# Mutational analysis of a minibinder against an archaeal HxlR-like helix-turn-helix protein

The binder covered a largely basic surface of an archaeal HxlR-like helix-turn-helix protein, formed by helices and adjoining strands. Lysines and arginines lay there among small and hydrophobic residues.

Target sequence: MSVPAKRKVLSPQEYCPIRQTLSLLGKRWTILIIKEIYFSSHKKLAFNELRKKLGSASAKVLSERLKEMIDAGIIKRKAVNSEQKRVYYSLTPKGDDACHIIDEMKKYGLKWGGKETFDCDKVDCEFCINYSPKEVK

Starting binder, 70 residues: NAILAYLARPNAARFAREMEREYGPDFVRDAIENAEEVVRQGYSPRDAFKIIMKPFESDNPEFFASLDEQ

In silico complex, binder last:
């Protein structure tokens, strides 16, 4: 009895676009990095700015994630040719498209998040969590 | 400090000078500080520095590989 060469048979799971998306976006911090860059004032953030916004991401994990995201083409480095010269990360068009997924994740969270969840309008989650609302209701 | 000692090695020093030229001295200082955090997590200075510089590997693959030799 012999076992066939299993590596030559591709499964539907290997071609599944949801699985392929999760192999990229499903790693810790990836979606949140995209969110923080997208909602930042200038659509770019430096490494230590990302660390501060993420709160608990170690330098090691963030560096590894950024490398993977660059290799996947969802973020790019930008060198600012100013007197101070700084490195920023910004979204590519591929990264920008993930913001539609983030919007749906926010809608899901608002719908199922329990009665303590506020209907935040169009601000990012960081603003919404820390905001003292003046609006009725 | 262990990251500064590692950066005294010829290949690491050359890489750091190129990064400083491309991205400025504040970038390199921040990279050293972040690498020191990784050393405190139990990594060697070489591995810690490589981890922090990983996002730049595609720009400088030959230099990045040379960090293993010195």
């Amino acid at each position: 009895m012999s076992v066939p060469a299993k590596r030559k048979v591709l499964s539907p799971q290997e071609y599944c676009p949801i699985r392929q998306t999760l192999s990229l976006l499903g790693k810790r911090w990836t979606i949140l990095i995209i969110k923080e860059i997208y909602f930042s004032s200038h659509k770019k953030l430096a490494f230590n700015e990302l660390r501060k916004k993420l709160g608990s991401a170690s330098a090691k994990v963030l560096s590894e994630r950024l490398k993977e995201m660059i290799d996947a083409g969802i973020i790019k480095r930008k060198a600012v040719n100013s007197e101070q010269k700084r490195v920023y990360y910004s979204l590519t068009p591929k990264g920008d498209d993930a913001c539609h997924i983030i919007d749906e994740m926010k809608k899901y969270g608002l719908k199922w998040g329990g009665k303590e969840t506020f209907d935040c309008d169009k601000v990012d989650c960081e603003f919404c969590i820390n905001y003292s609302p003046k609006e009725v209701k | 400090n262990a990251i500064l000692a590692y950066l005294a090695r010829p290949n690491a020093a050359r890489f750091a000078r190129e990064m400083e030229r491309e991205y400025g001295p504040d970038f390199v200082r921040d990279a050293i500080e972040n690498a020191e955090e990784v050393v405190r997590q139990g990594y060697s200075p070489r591995d810690a520095f490589k981890i922090i510089m990983k996002p730049f590997e595609s720009d400088n693959p030959e230099f990045f590989a040379s960090l293993d030799e010195q």

All structures and binding effects were computed and would need confirmation by experiment. Each mutant was compared with the parent, the best design up to that point.

## P55S

With P55S, predicted binding weakened greatly. Pro55, in binder helix 4, had rested against target Ser63 and hydrogen-bonded through its backbone to target Arg77. The mutant had no reliable bound structure, suggesting that the ring's shape or rigidity mattered.

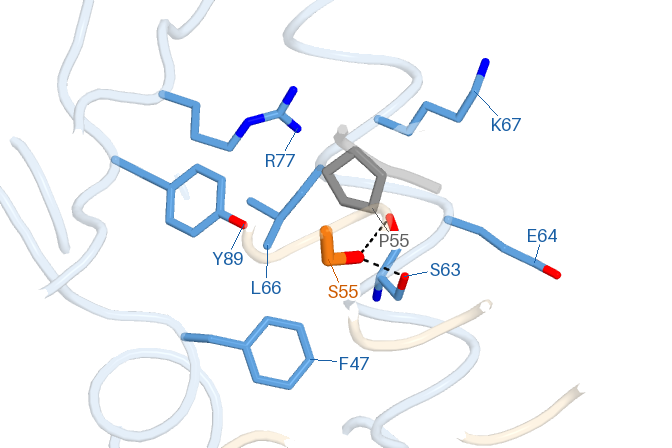
P55S near target Ser63 and Arg77, with the old side chain gray, the new one orange and target residues blue. Here and below, any dashes link polar atoms that lie close in one sampled model; the description keeps to bonds found in a majority of the models.

## S58D

All told, the S58D mutant was predicted to bind more strongly. Binder Ser58, in helix 4, had made no lasting contact. Aspartate formed a salt bridge with target Lys67, which apparently outweighed the nearby negative charge of target Asp71. This mutant became the parent.

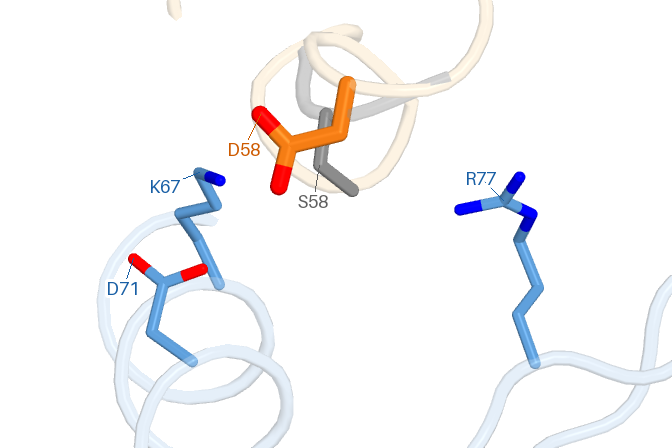
S58D with target Lys67, Asp71 and Arg77.

## V38P/P55V

The V38P/P55V complex was predicted to be far less tight than the parent's, and no dependable binding mode emerged. Binder Val38 had touched target Lys60 from helix 3, which proline could distort, while valine removed the ring at position 55. Their effects could not be separated.

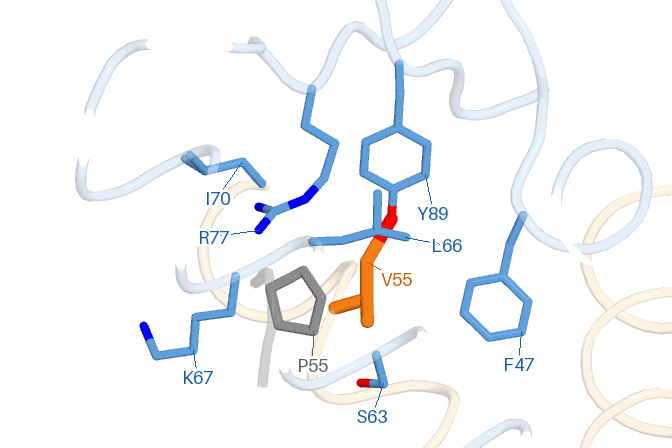
P55V with target Ser63, Arg77 and neighboring residues.

## F56E

F56E was a large predicted impairment. Phe56, in binder helix 4, had lain against target Arg77 and Val87, and the mutant could not be placed with confidence. Although glutamate can pair with arginine, this site probably needed the broad nonpolar ring.

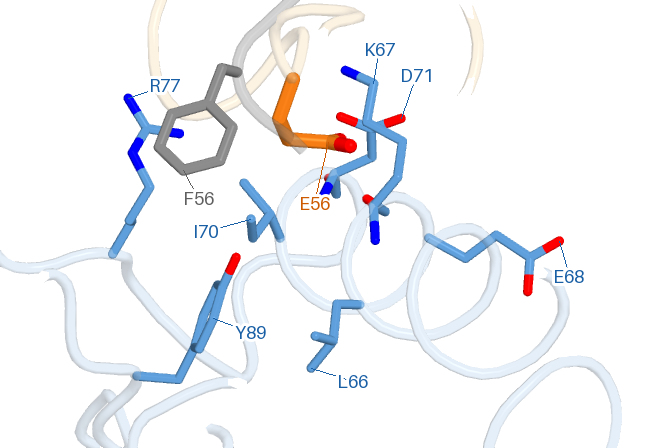
The F56E mutant laid onto the parent's pose, near target Lys67, Arg77 and Tyr89.

## I51V

Predicted binding by I51V trailed that of the parent. Like isoleucine, valine in binder helix 4 contacted target Lys60 and made a backbone hydrogen bond to target Ser63, and it also touched Glu64. The contacts did not explain the decline.

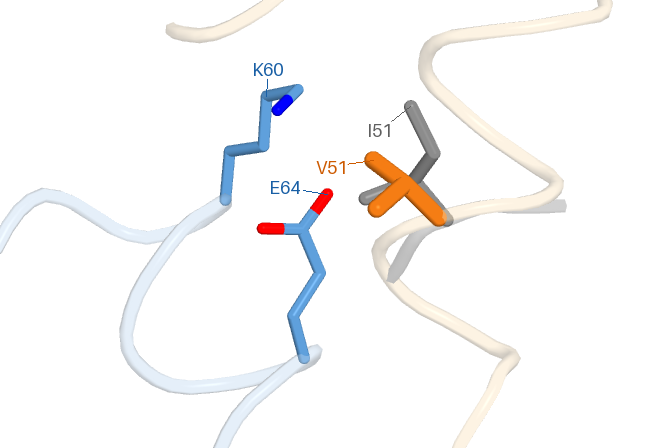
I51V with target Lys60 and Glu64.

## K54L

With K54L, predicted binding improved. Lys54, in binder helix 4, had leaned against target Lys67. Leucine kept that contact and added target Glu64, plausibly covering the nonpolar stems of both while removing a positive charge beside Lys67. Elsewhere, binder Tyr23 gained a hydrogen bond to target Arg77. The mutation was carried forward.

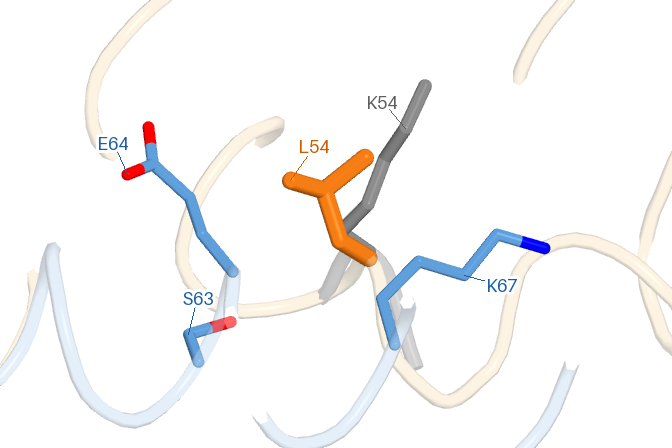
K54L with target Ser63, Glu64 and Lys67.

## N60Y/E69D

Overall, N60Y/E69D was predicted to bind more strongly. Neither binder position, 60 in a loop or 69 in helix 5, held a steady target contact before or after. The gain was unexplained and could not be assigned to either mutation. Both joined the parent.

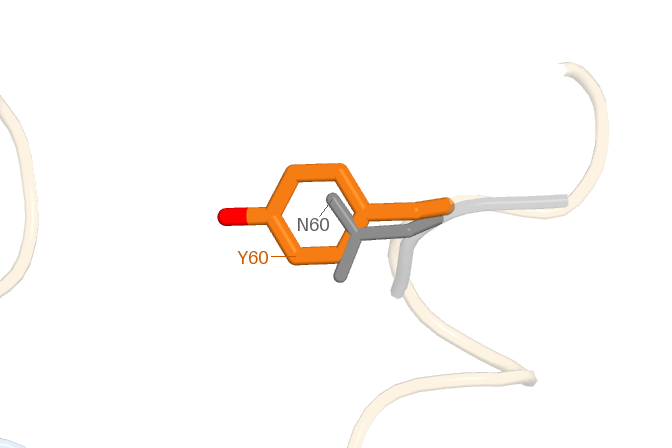
N60Y, with no target residue close enough to be drawn.

## L54A/D58P

The L54A/D58P complex was computed to be less tight than the parent's. Binder Ala54 still touched target Lys67 but lost Glu64. Binder Pro58 gave up the Lys67 salt bridge and only grazed target Asp71. Either loss, or proline's strain on helix 4, could have been responsible.

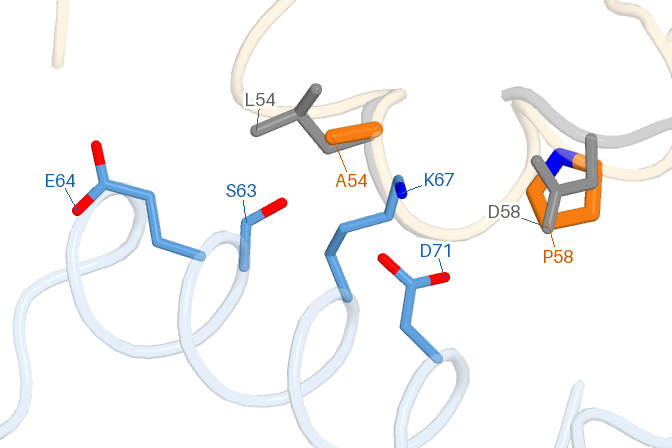
L54A/D58P with target Ser63, Glu64, Lys67 and Asp71.

## K50F/L54D

K50F/L54D was a severe predicted impairment, leaving no trustworthy bound structure. Binder Lys50, in helix 4, had made no steady contact, whereas Leu54 had covered target Glu64 and Lys67. Aspartate may have been repelled by Glu64, but the new phenylalanine could also have contributed.

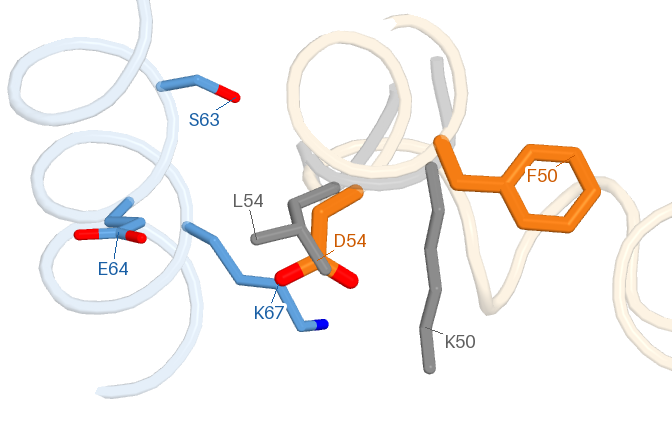
K50F/L54D with target Ser63, Glu64 and Lys67.

## P55N

Predicted binding by P55N fell far behind the parent's. Binder Pro55 by now lay against target Tyr89. Asparagine kept this contact and the backbone bond to target Arg77, and added target Lys67 and Ile70. However, binder Tyr23 lost its bond to Arg77, and binder Glu57 lost its packing and salt bridge with Lys67. Replacing the ring seemed to unsettle the surrounding interface.

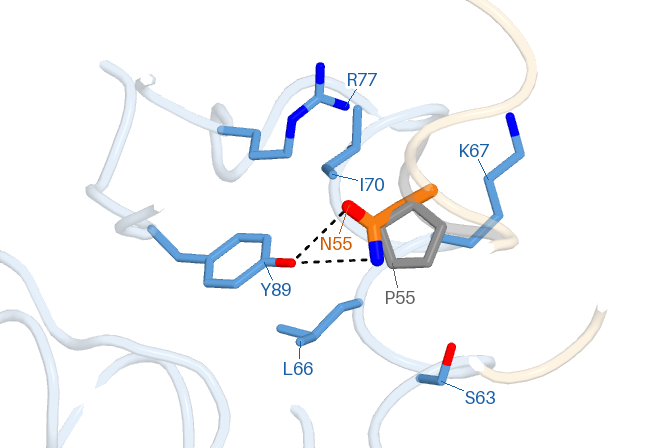
P55N with target Lys67, Ile70, Arg77 and Tyr89.

## E22L

With E22L, predicted binding held about steady. Glutamate and leucine alike only brushed target Lys85 from binder helix 2, so the charge probably contributed little. The parent was retained.

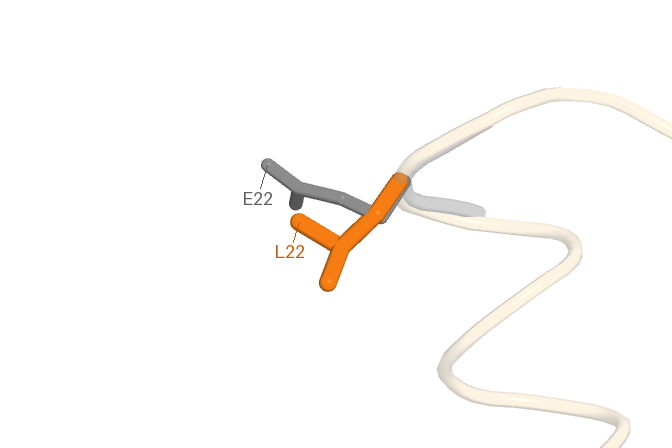
E22L, with no target residue within drawing range.

## Y23R/Y43W

On balance, Y23R/Y43W was expected to bind more weakly. Tyr23, in binder helix 2, had hydrogen-bonded to target Arg77 and covered Ala79 and Val87. Arginine lost these contacts and put a positive charge near Arg77. In a binder loop, Trp43 touched target Lys60 as tyrosine had. Position 23 was thus the likelier cause, though it was not tested alone.

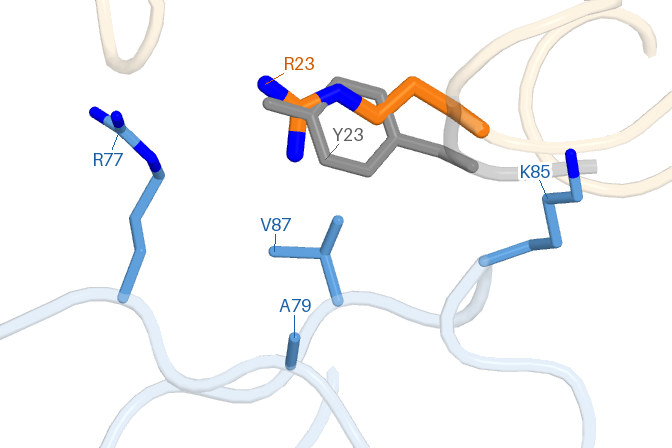
Y23R with target Arg77, Ala79, Lys85 and Val87.

## G24I

The G24I complex was predicted to be much less tight than the parent's. Gly24, in a binder loop, had skimmed target Lys85, and isoleucine made no steady contact. Binder Pro25 now met Lys85, but Tyr23 lost its contacts with target Arg77, Ala79 and Val87. Glycine probably allowed a turn, unfavorable for isoleucine, that positioned the tyrosine.

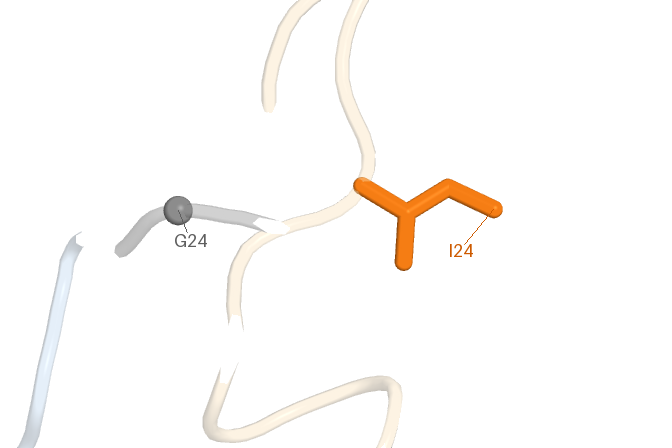
G24I, with the old binder laid onto the new pose and no target residue close enough to be drawn.

## I51D

I51D impaired predicted binding. Binder Asp51 kept isoleucine's contacts with target Lys60 and Ser63 and added a salt bridge to Lys60, but sat near negatively charged target Glu64. Since valine had also fallen short, lost nonpolar bulk may have mattered alongside any repulsion.

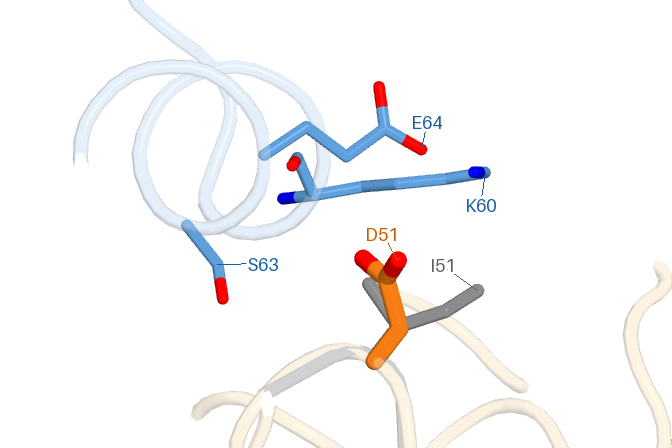
I51D with target Lys60, Ser63 and Glu64.

## P55K

Computed binding by P55K trailed the parent's by a wide margin, and no reliable complex was found. Binder Pro55 had met target Tyr89 and Arg77. Lysine brought a positive charge to a basic patch, but neutral replacements had also fared badly, pointing to loss of the proline itself.

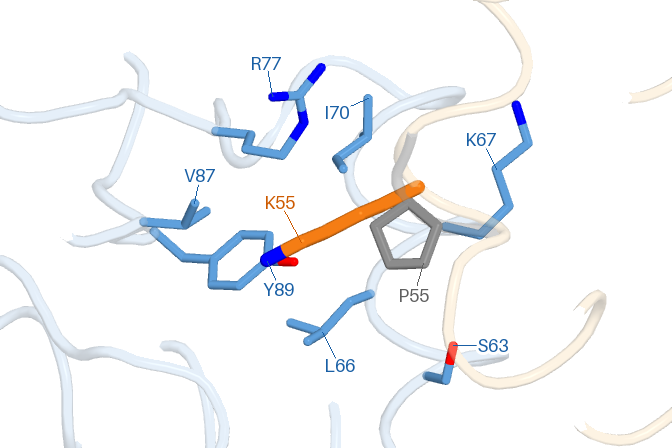
The P55K mutant laid onto the parent's pose, near target Lys67, Arg77 and Tyr89.

## V38F

With V38F, predicted binding weakened sharply, and the binding mode became uncertain. Binder Val38 had fitted against target Lys60, where there may have been too little room for an aromatic ring.

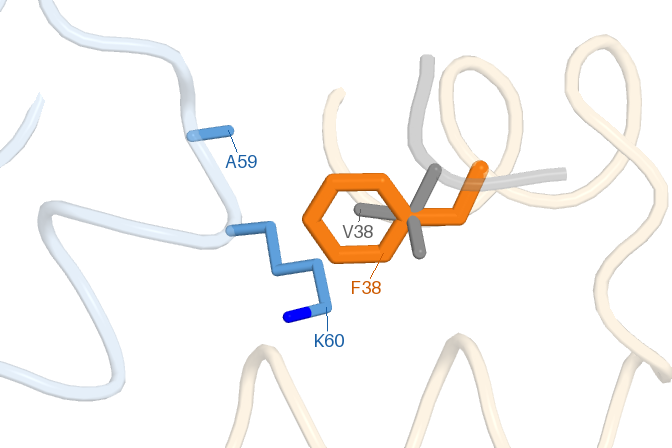
V38F with target Ala59 and Lys60.

## Q41T

All told, Q41T was predicted to bind much like the parent, which was kept. Gln41, in binder helix 3, had only grazed target Ser58 and Lys60. The shorter threonine made no lasting contact, apparently at little cost.

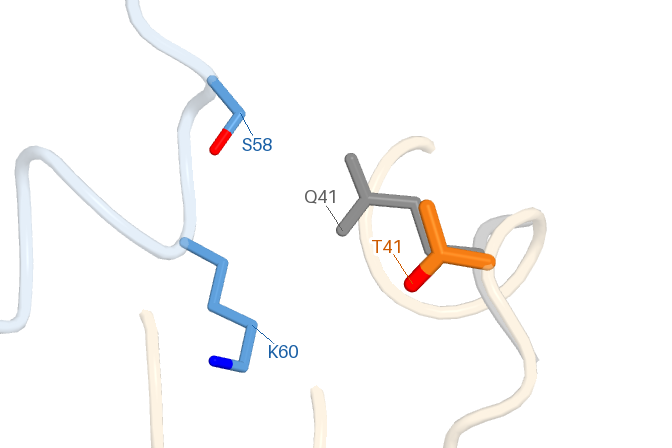
Q41T with target Ser58 and Lys60.

## D58H

The D58H complex was predicted to be about as tight as the parent's. Binder His58 exchanged the salt bridge with target Lys67, and the like charge near Asp71, for hydrogen bonds to both. These changes seemed to balance, and aspartate was retained.

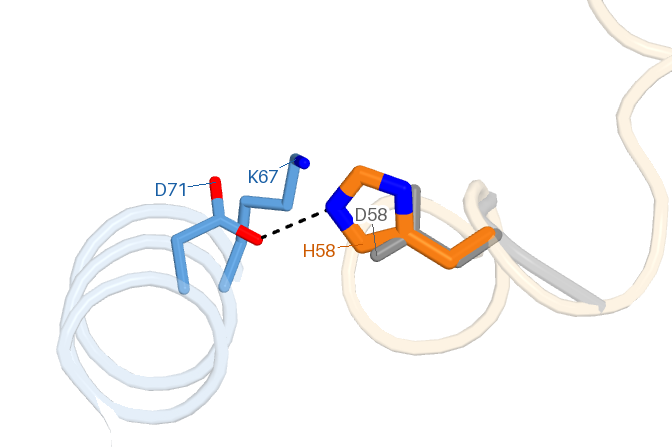
D58H with target Lys67 and Asp71.

## Final design and interface requirements

The best design carried K54L/S58D/N60Y/E69D. It had a confidently modelled interface and was predicted to bind far better than the starting binder.

Final sequence: NAILAYLARPNAARFAREMEREYGPDFVRDAIENAEEVVRQGYSPRDAFKIIMLPFEDDYPEFFASLDDQ

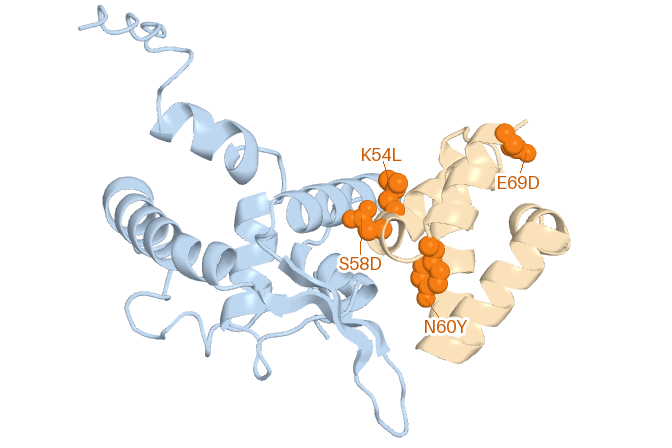
The final complex, with the target pale blue, the binder pale orange and side chains that differ from the start as orange spheres.

The predictions favored close nonpolar packing from binder helix 4: Ile51 against target Lys60, Leu54 across Glu64 and Lys67, Pro55 against Tyr89, and Phe56 over Arg77 and Val87. At binder position 58, they favored a polar partner for target Lys67, either aspartate or histidine. Elsewhere in the binder, they favored a compact Val38 and a Gly24 that appeared to hold Tyr23 against the target's strand residues.

Further contacts were never mutated directly. Binder Asn34 hydrogen-bonded to target Asn48 and Arg51, and binder Glu37, Glu57 and Asp59 paired with target Arg51, Lys67 and Arg77, respectively. Binder positions 22 and 41 tolerated the changes tried, and the benefit of N60Y/E69D remained unexplained.

The predictions disfavored every tested replacement of binder Pro55, a bulky ring at position 38 and isoleucine in place of Gly24. Despite the target's basic surface, they also disfavored trading the hydrophobic side chains at binder positions 51 and 56 for acidic ones.